# Swaps in a minibinder against a bacterial HIT domain-containing protein

The target was a HIT domain-containing protein from bacteria.

Target sequence: MPADFLRPDPPAAGCELCHESGGTLVWQDDAWRVIRIADANFPGFYRVVSRQHVAEFSDLDDAARARAMTLVAVVERALRETLAPTKVNLAALGNMVPHLHWHVIARFDWDSHFPQPIWGARQREVQPPAAERLAQRLTGLDERVATALSRAS

Starting minibinder sequence: NRAFSAEAMRSLSDADIAELMAEIEALAAERGVDISEDRATYLEALRDLRKVEDRSSFYQIAAAFYPKLGGDLKKLQAFGSVMARRFGVIQ

Folding the sequences together gives this model.
Amino acid sequence: MPADFLRPDPPAAGCELCHESGGTLVWQDDAWRVIRIADANFPGFYRVVSRQHVAEFSDLDDAARARAMTLVAVVERALRETLAPTKVNLAALGNMVPHLHWHVIARFDWDSHFPQPIWGARQREVQPPAAERLAQRLTGLDERVATALSRAS
Amino acid sequence: NRAFSAEAMRSLSDADIAELMAEIEALAAERGVDISEDRATYLEALRDLRKVEDRSSFYQIAAAFYPKLGGDLKKLQAFGSVMARRFGVIQ
């Protein structure tokens, strides 16, 4: 792993993504972890997380960057096939938690925030919550994501 | 790790807020970040968590809080790390 990164940092004190999974663990290999984030308003919400503490995407070498994007695309495709979302949002921000993580978030034009990002202004009330509306489609989604990631490995 | 819960934030007691403040102070000290003059500012943000309705209102509290820390990213990140640990909020 050190040879695959330009500037890997040691585990940071109190960094929750260094010391814990950061959510429900769906799949991992020696360099990457994919987790599901529980949120009633955004039920198709995953993160692709570097297992080492890497602050910025360009701190990765070419192979690691390509691998990260392959995993992101696999998760995105699984969400599209399972949930038929209006869009999938992809983002790596890290202003408050500077351990590299790519959000992969299914979005619906009826969801509570569309067209805003999930951390932008709420646009409408959604009742019942999106997780309840999509409950049947969400059954087995983590397993489908994990299977797709394993086949791309 | 914790699922995001606005209700958990809204339900914080004064004792919970004191505990969160102590966690932030311990983490800042571990990271070599001096927050000795910022305690009131952190406590204000922690009390404002009681008003959180969703992720966006949480991040609006963080946005209002950051300039009060003099735009010091490491001070913001000490808060952010504790919030991520306790409440699962990671941007």

All structures and outcomes here were computed, not measured.

1. The N1M candidate was predicted to bind about as strongly as the starting design. At the binder's N-terminus, Asn1 had rested against target Gly22, whereas Met1 only grazed Gly23. The longer, nonpolar side chain apparently found nowhere to bury itself, and the starting design remained the running best.

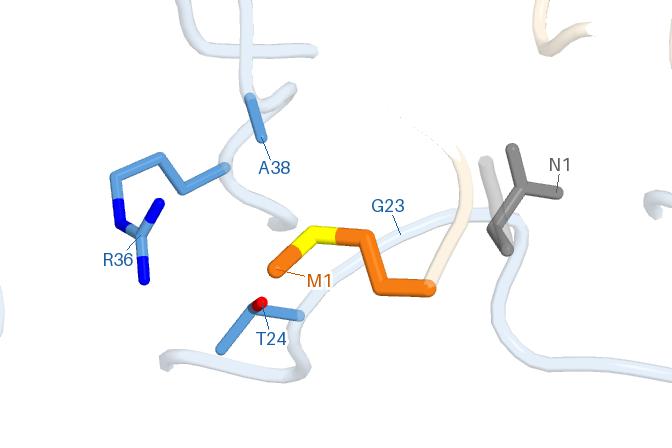
N1M near target Gly23, Thr24, Arg36 and Ala38, with the old binder laid onto the new pose, the old side chain gray, the new one orange and target residues blue. Each close-up shows one of several predicted models, with close polar atoms joined by dashes; the discussion ignores those that don't recur across predictions.

2. The L76G swap weakened the modelled interaction. Leu76, in binder helix 5, had packed against target Met96, and glycine made no lasting contact. Among other shifts, neighbouring binder Gln77 lost its hydrogen bond to the backbone of target Asn95. Glycine probably both removed nonpolar cover from Met96 and loosened the helix.

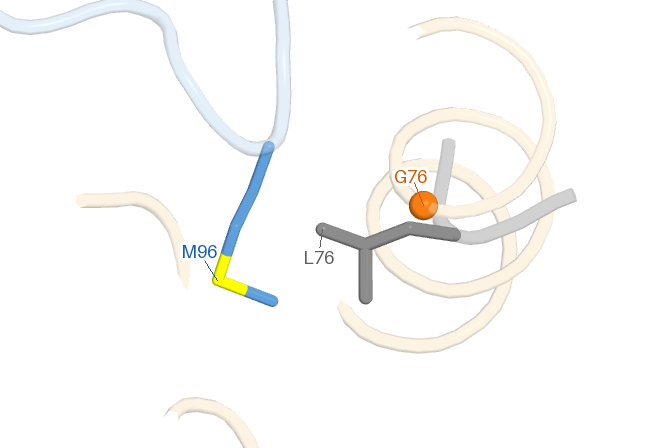
L76G with target Met96.

3. Predicted affinity stayed roughly level with E30D. Glu30, in binder helix 2, had leaned on target Ala13, which the shorter aspartate scarcely reached. Binder Leu27 came against Ala13, possibly compensating, while binder Ala84 lost contact with target Glu16. The swap was not kept.

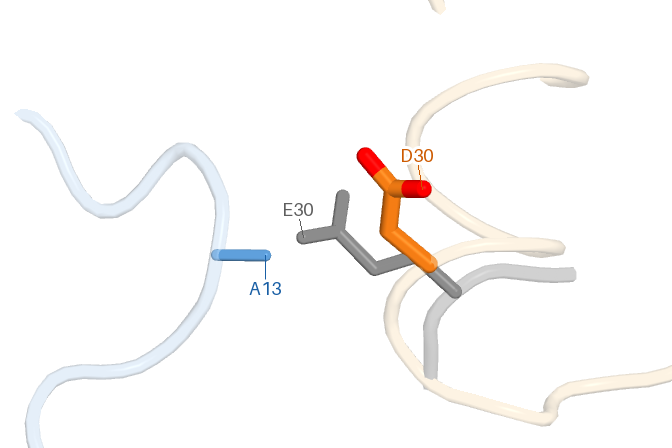
E30D with target Ala13.

4. The R85K swap was about neutral for computed affinity. In binder helix 5, Arg85 had brushed target Gly14, and Lys85 brushed Glu16 instead. The positive charge was preserved and neither side chain engaged the target firmly, which probably explained the lack of effect. Arg85 stayed.

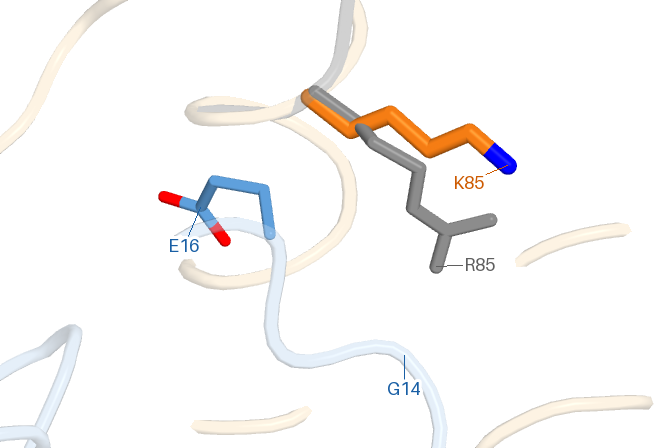
R85K with target Gly14 and Glu16.

5. The S56A candidate gained predicted strength and became the running best. Ser56, in binder helix 4, had sat against target Gly120 and hydrogen-bonded to its backbone, and alanine kept only the packing. Binder Arg55 gained contact with target Trp119 and no longer lay near the like-charged target Arg47, while binder Asp54 lost its salt bridge to target Arg122. Alanine's preference for helices and the better placement of Arg55 may have outweighed the lost polar bonds.

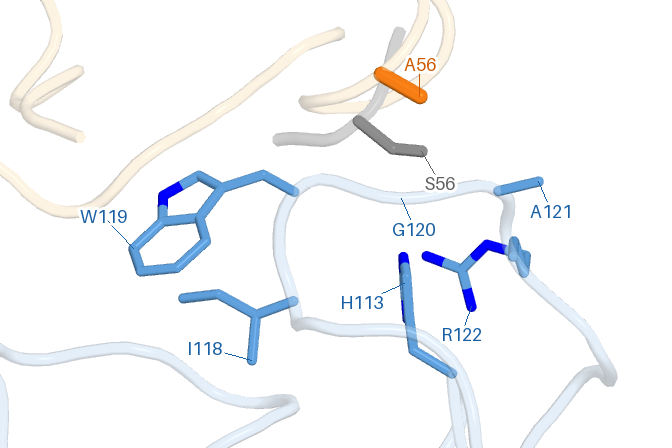
S56A with target His113 and the loop from Ile118 to Arg122.

6. R31A left the modelled interaction essentially unchanged. Arg31, in binder helix 2, had hydrogen-bonded to the backbone of target Ala13, and alanine held no steady contact. Meanwhile binder Arg2 formed a salt bridge with target Glu16 and met target Gly22, which may have offset the loss. The swap was not carried forward.

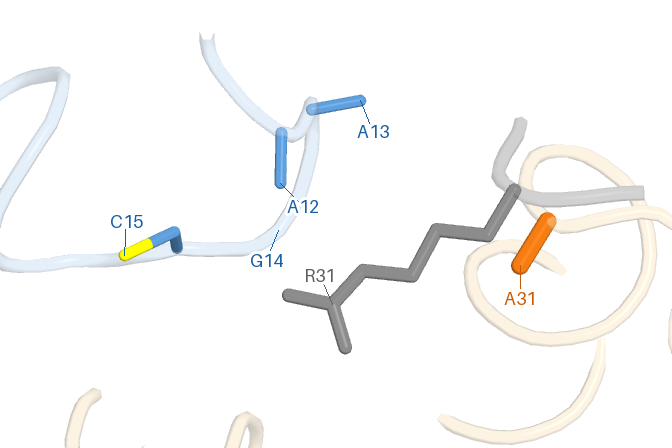
R31A with target Ala12, Ala13, Gly14 and Cys15.

7. Predicted affinity rose with D54Q, making this candidate the running best. In the binder loop before helix 4, Asp54 had only skimmed target Arg122. Gln54 lay against target Ala121 and Arg122 and hydrogen-bonded to the Arg122 backbone, and binder Phe58 joined the packing around target Met96. A longer, neutral amide seemed better able to reach this stretch of backbone than a short carboxylate.

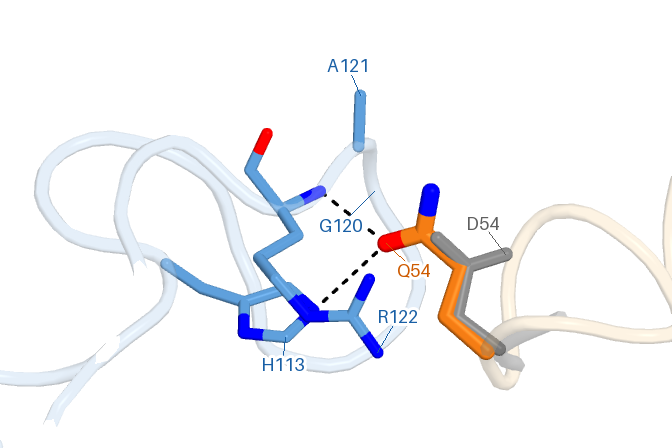
D54Q with target His113, Gly120, Ala121 and Arg122.

8. The N1M swap, now made on S56A/D54Q, sharply reduced computed affinity. In this background binder Asn1 had hydrogen-bonded to the backbone of target Gly22 and packed against Gly22 and Gly23, both of which methionine hardly touched. Binder Ala3, Arg31 and Arg55 also lost packing with target Ala38, Ala13 and Ile118, respectively. Unlike in candidate 1, Asn1 had a hydrogen bond to lose, a plausible reason for the different result.

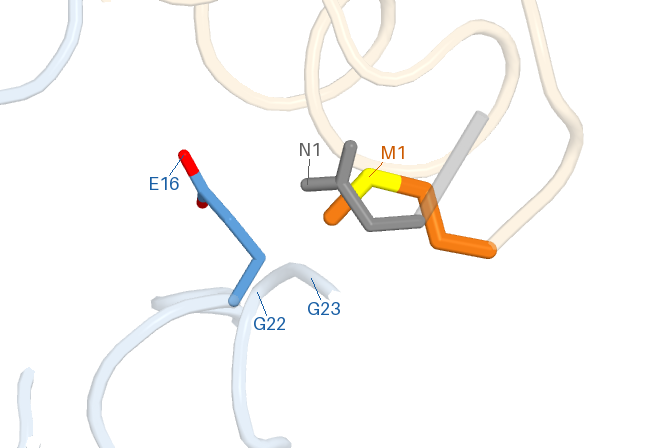
N1M with target Glu16, Gly22 and Gly23.

9. The A84V candidate lost a great deal of predicted strength against the running best. Ala84, in binder helix 5, had touched target Glu16. Valine kept that contact and added target Val97, and binder Ile90 reached target Leu17, but binder Arg55 came away from target Trp119. The contacts alone did not explain so large a drop. The branched side chain may have strained the helix or shifted its seating.

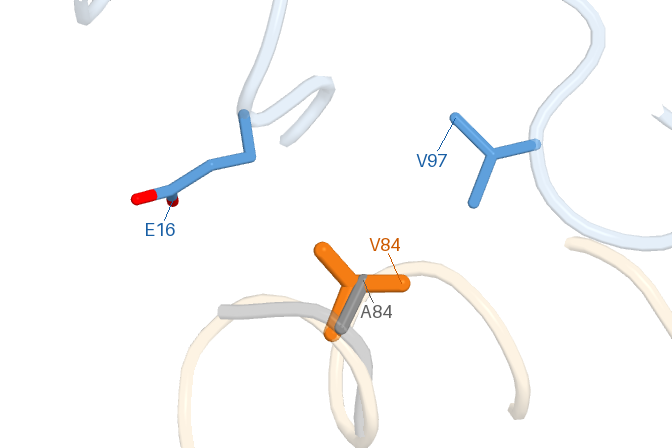
A84V with target Glu16 and Val97.

10. A29R made little difference to the modelled interaction. Neither alanine nor arginine at this position in binder helix 2 contacted the target consistently. Binder Arg2 gained salt bridges with target Glu16 and Glu20, but these brought no evident benefit, perhaps because water competes well for surface charges. Ala29 stayed.

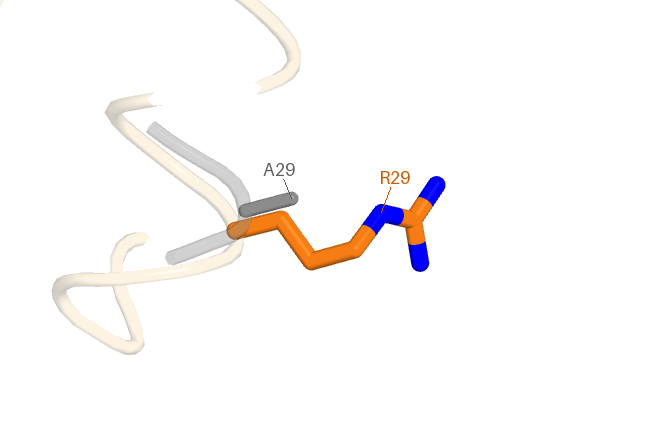
A29R, with no target residue near enough to be drawn.

11. With A3N, predicted affinity was flat. In the binder's N-terminal loop, Ala3 had rested on target Ala38, and asparagine kept that contact while adding a hydrogen bond to its backbone. Binder Arg85 also bonded to the backbone of target Gly14. The new bonds may only have repaid the cost of shedding water, and the swap was not kept.

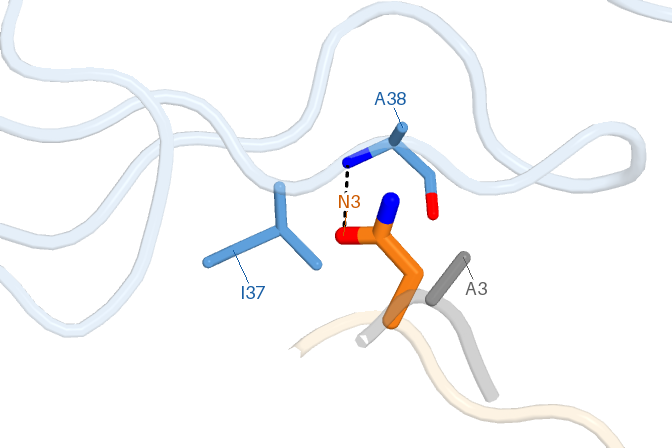
A3N with target Ile37 and Ala38.

12. The F79N swap greatly reduced expected affinity. Phe79, in binder helix 5, had been part of the hydrophobic cluster around target Met96. With asparagine, the binder could not be placed reliably on the target, so no new contacts could be read. Replacing an aromatic ring with a small polar amide probably disrupted that cluster, and possibly the binder's own fold.

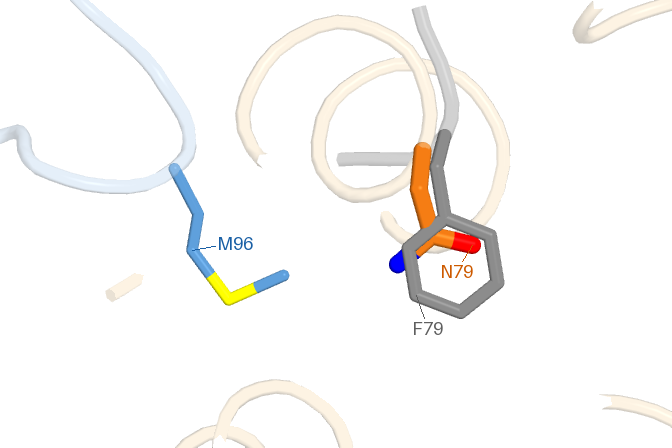
F79N with target Met96.

13. The I90Y candidate was predicted to bind more strongly and took over as the running best. In the binder's C-terminal tail, Ile90 had packed against target Arg47, Val97 and His101. Tyrosine kept these, added target Leu17 and hydrogen-bonded to target Glu16, while its backbone hydrogen bond moved from Arg47 to target Trp119. Binder Arg85 also met Glu16, and binder Gln91 paired backbone to backbone with target Leu93. A large ring with a polar tip appeared to suit this partly nonpolar, partly charged site.

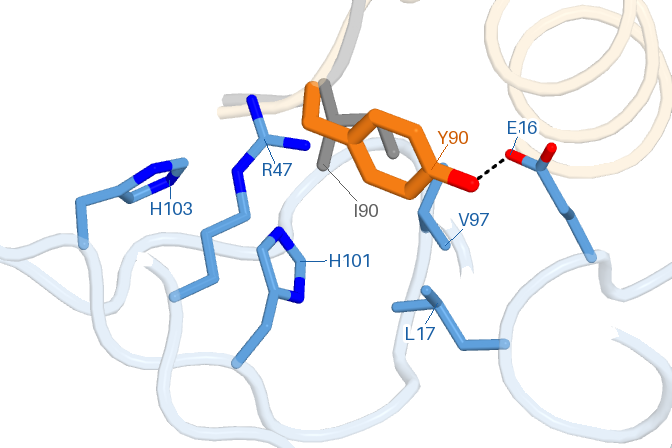
I90Y with target Glu16, Leu17, Arg47, Val97, His101 and His103.

14. A56S, which restored the starting residue, weakened the modelled interaction severely. Both alanine and serine in binder helix 4 sat against target Gly120, so the contacts did not explain the loss. The direction agreed with candidate 5, suggesting that this spot preferred a methyl group whether or not serine's hydroxyl found a partner.

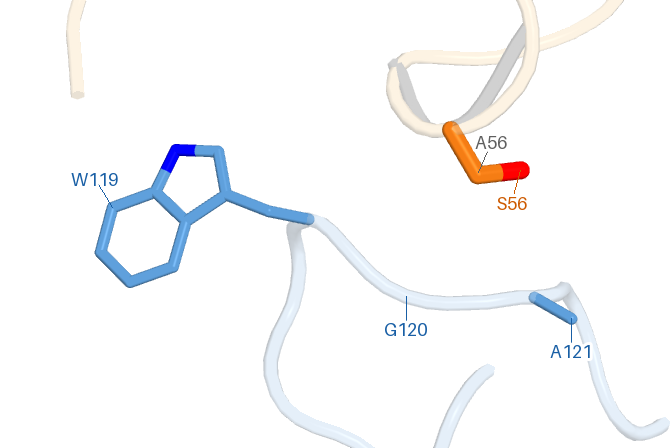
A56S with target Trp119, Gly120 and Ala121.

15. Predicted affinity fell steeply with E53L. Glu53, in the binder loop before helix 4, had only grazed target Arg122, and leucine had no stable contact. Binder Arg55 left target Ile118 and Trp119 and came near the like-charged target Arg47. Binder Tyr90 traded its hydrogen bond to target Glu16 for bonds with target Gly22 and Arg47. Glu53 may therefore have mattered indirectly, through the loop's shape or charge.

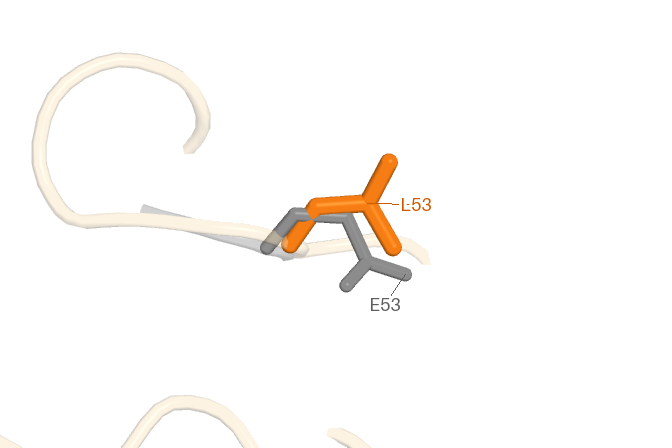
E53L, with the old binder laid onto the new pose and no target residue near enough to be drawn.

16. The Q54D swap, another return to a starting residue, cut computed affinity by a wide margin. In the running best, binder Gln54 had hydrogen-bonded to target His113 and the Arg122 backbone while packing against Ala121 and Arg122. Aspartate offered only a salt bridge with Arg122. Binder Arg55 again left target Trp119 and approached Arg47, and binder Tyr90 bonded to Arg47 instead of target Glu16. As in candidate 7, glutamine's fit seemed to be worth more than a complementary charge.

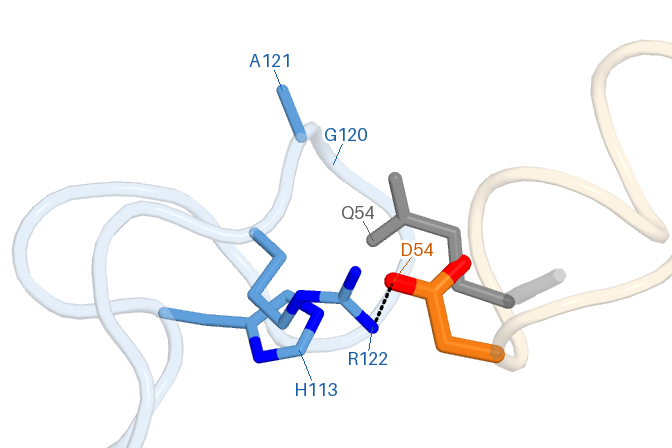
Q54D with target His113, Gly120, Ala121 and Arg122.

17. The Q91S candidate roughly matched the running best in predicted strength. At the binder's C-terminus, serine retained the packing against target Leu93 and Trp119 and the backbone hydrogen bonds to Leu93 and His103, and added one to target Gly94. These bonds came from the binder's main chain, which probably explained why a shorter side chain was tolerated. Gln91 stayed.

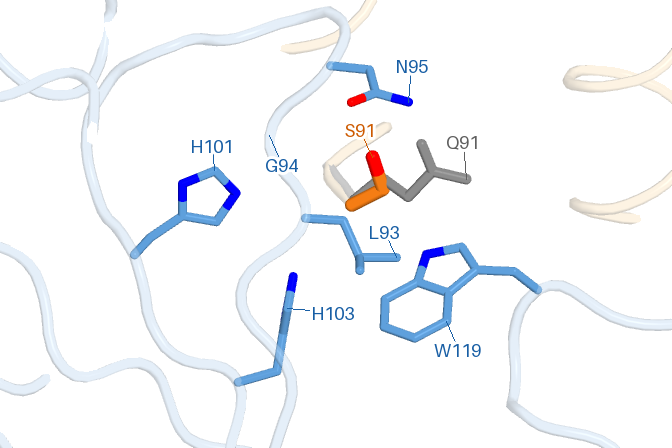
Q91S with target Leu93, Gly94, Asn95, His101, His103 and Trp119.

18. L76F weakened the modelled interaction. Phenylalanine in binder helix 5 touched target Met96 as leucine had, but binder Ala62 and Phe79 both lost contact with that methionine. The ring probably crowded its neighbours away. Together with L76G, this suggested that the position needed a nonpolar side chain of about leucine's size.

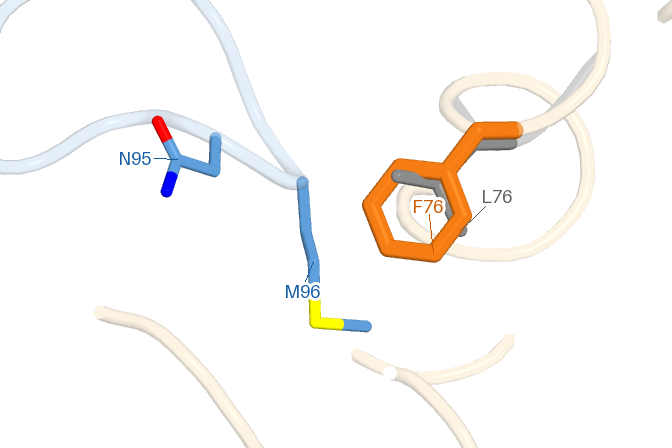
L76F with target Asn95 and Met96.

The best design overall was candidate 13, which carried S56A/D54Q/I90Y and was predicted to bind far better than the starting design, with a confidently modelled interface.

Final sequence: NRAFSAEAMRSLSDADIAELMAEIEALAAERGVDISEDRATYLEALRDLRKVEQRASFYQIAAAFYPKLGGDLKKLQAFGSVMARRFGVYQ

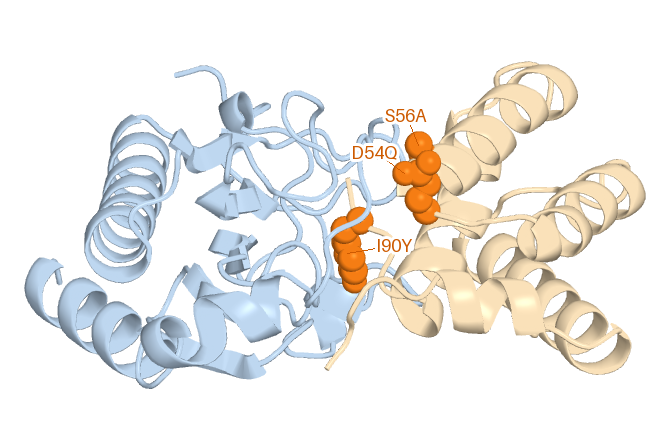
The final complex, with the target pale blue, the binder pale orange and the S56A/D54Q/I90Y side chains as orange spheres.

The predictions favored a binder that enclosed target Met96 in a fitted hydrophobic cluster, formed here by Phe58, Tyr59, Ala62, Leu76 and Phe79, with binder Gln77 bonding to the adjacent target backbone. Leucine did better at 76 than either glycine or phenylalanine, and phenylalanine did far better at 79 than asparagine.

Along the target loop from Ile118 to Arg122, they favored a neutral, hydrogen-bonding glutamine at binder position 54, a small nonpolar alanine at 56 and a retained glutamate at 53. In that arrangement binder Arg55 lay against target Ile118 and Trp119 and paired with target Asp39. In the binder's tail, they favored tyrosine at 90, combining broad packing with a bond to target Glu16, and a backbone at 91 placed to bond with target Leu93 and His103.

The predictions also argued against valine at binder position 84 and against replacing Asn1 with methionine where it held a hydrogen bond. The swaps tried at binder positions 3, 29, 30, 31, 85 and 91 mattered little, and extra hydrogen bonds or salt bridges alone did not reliably raise predicted affinity.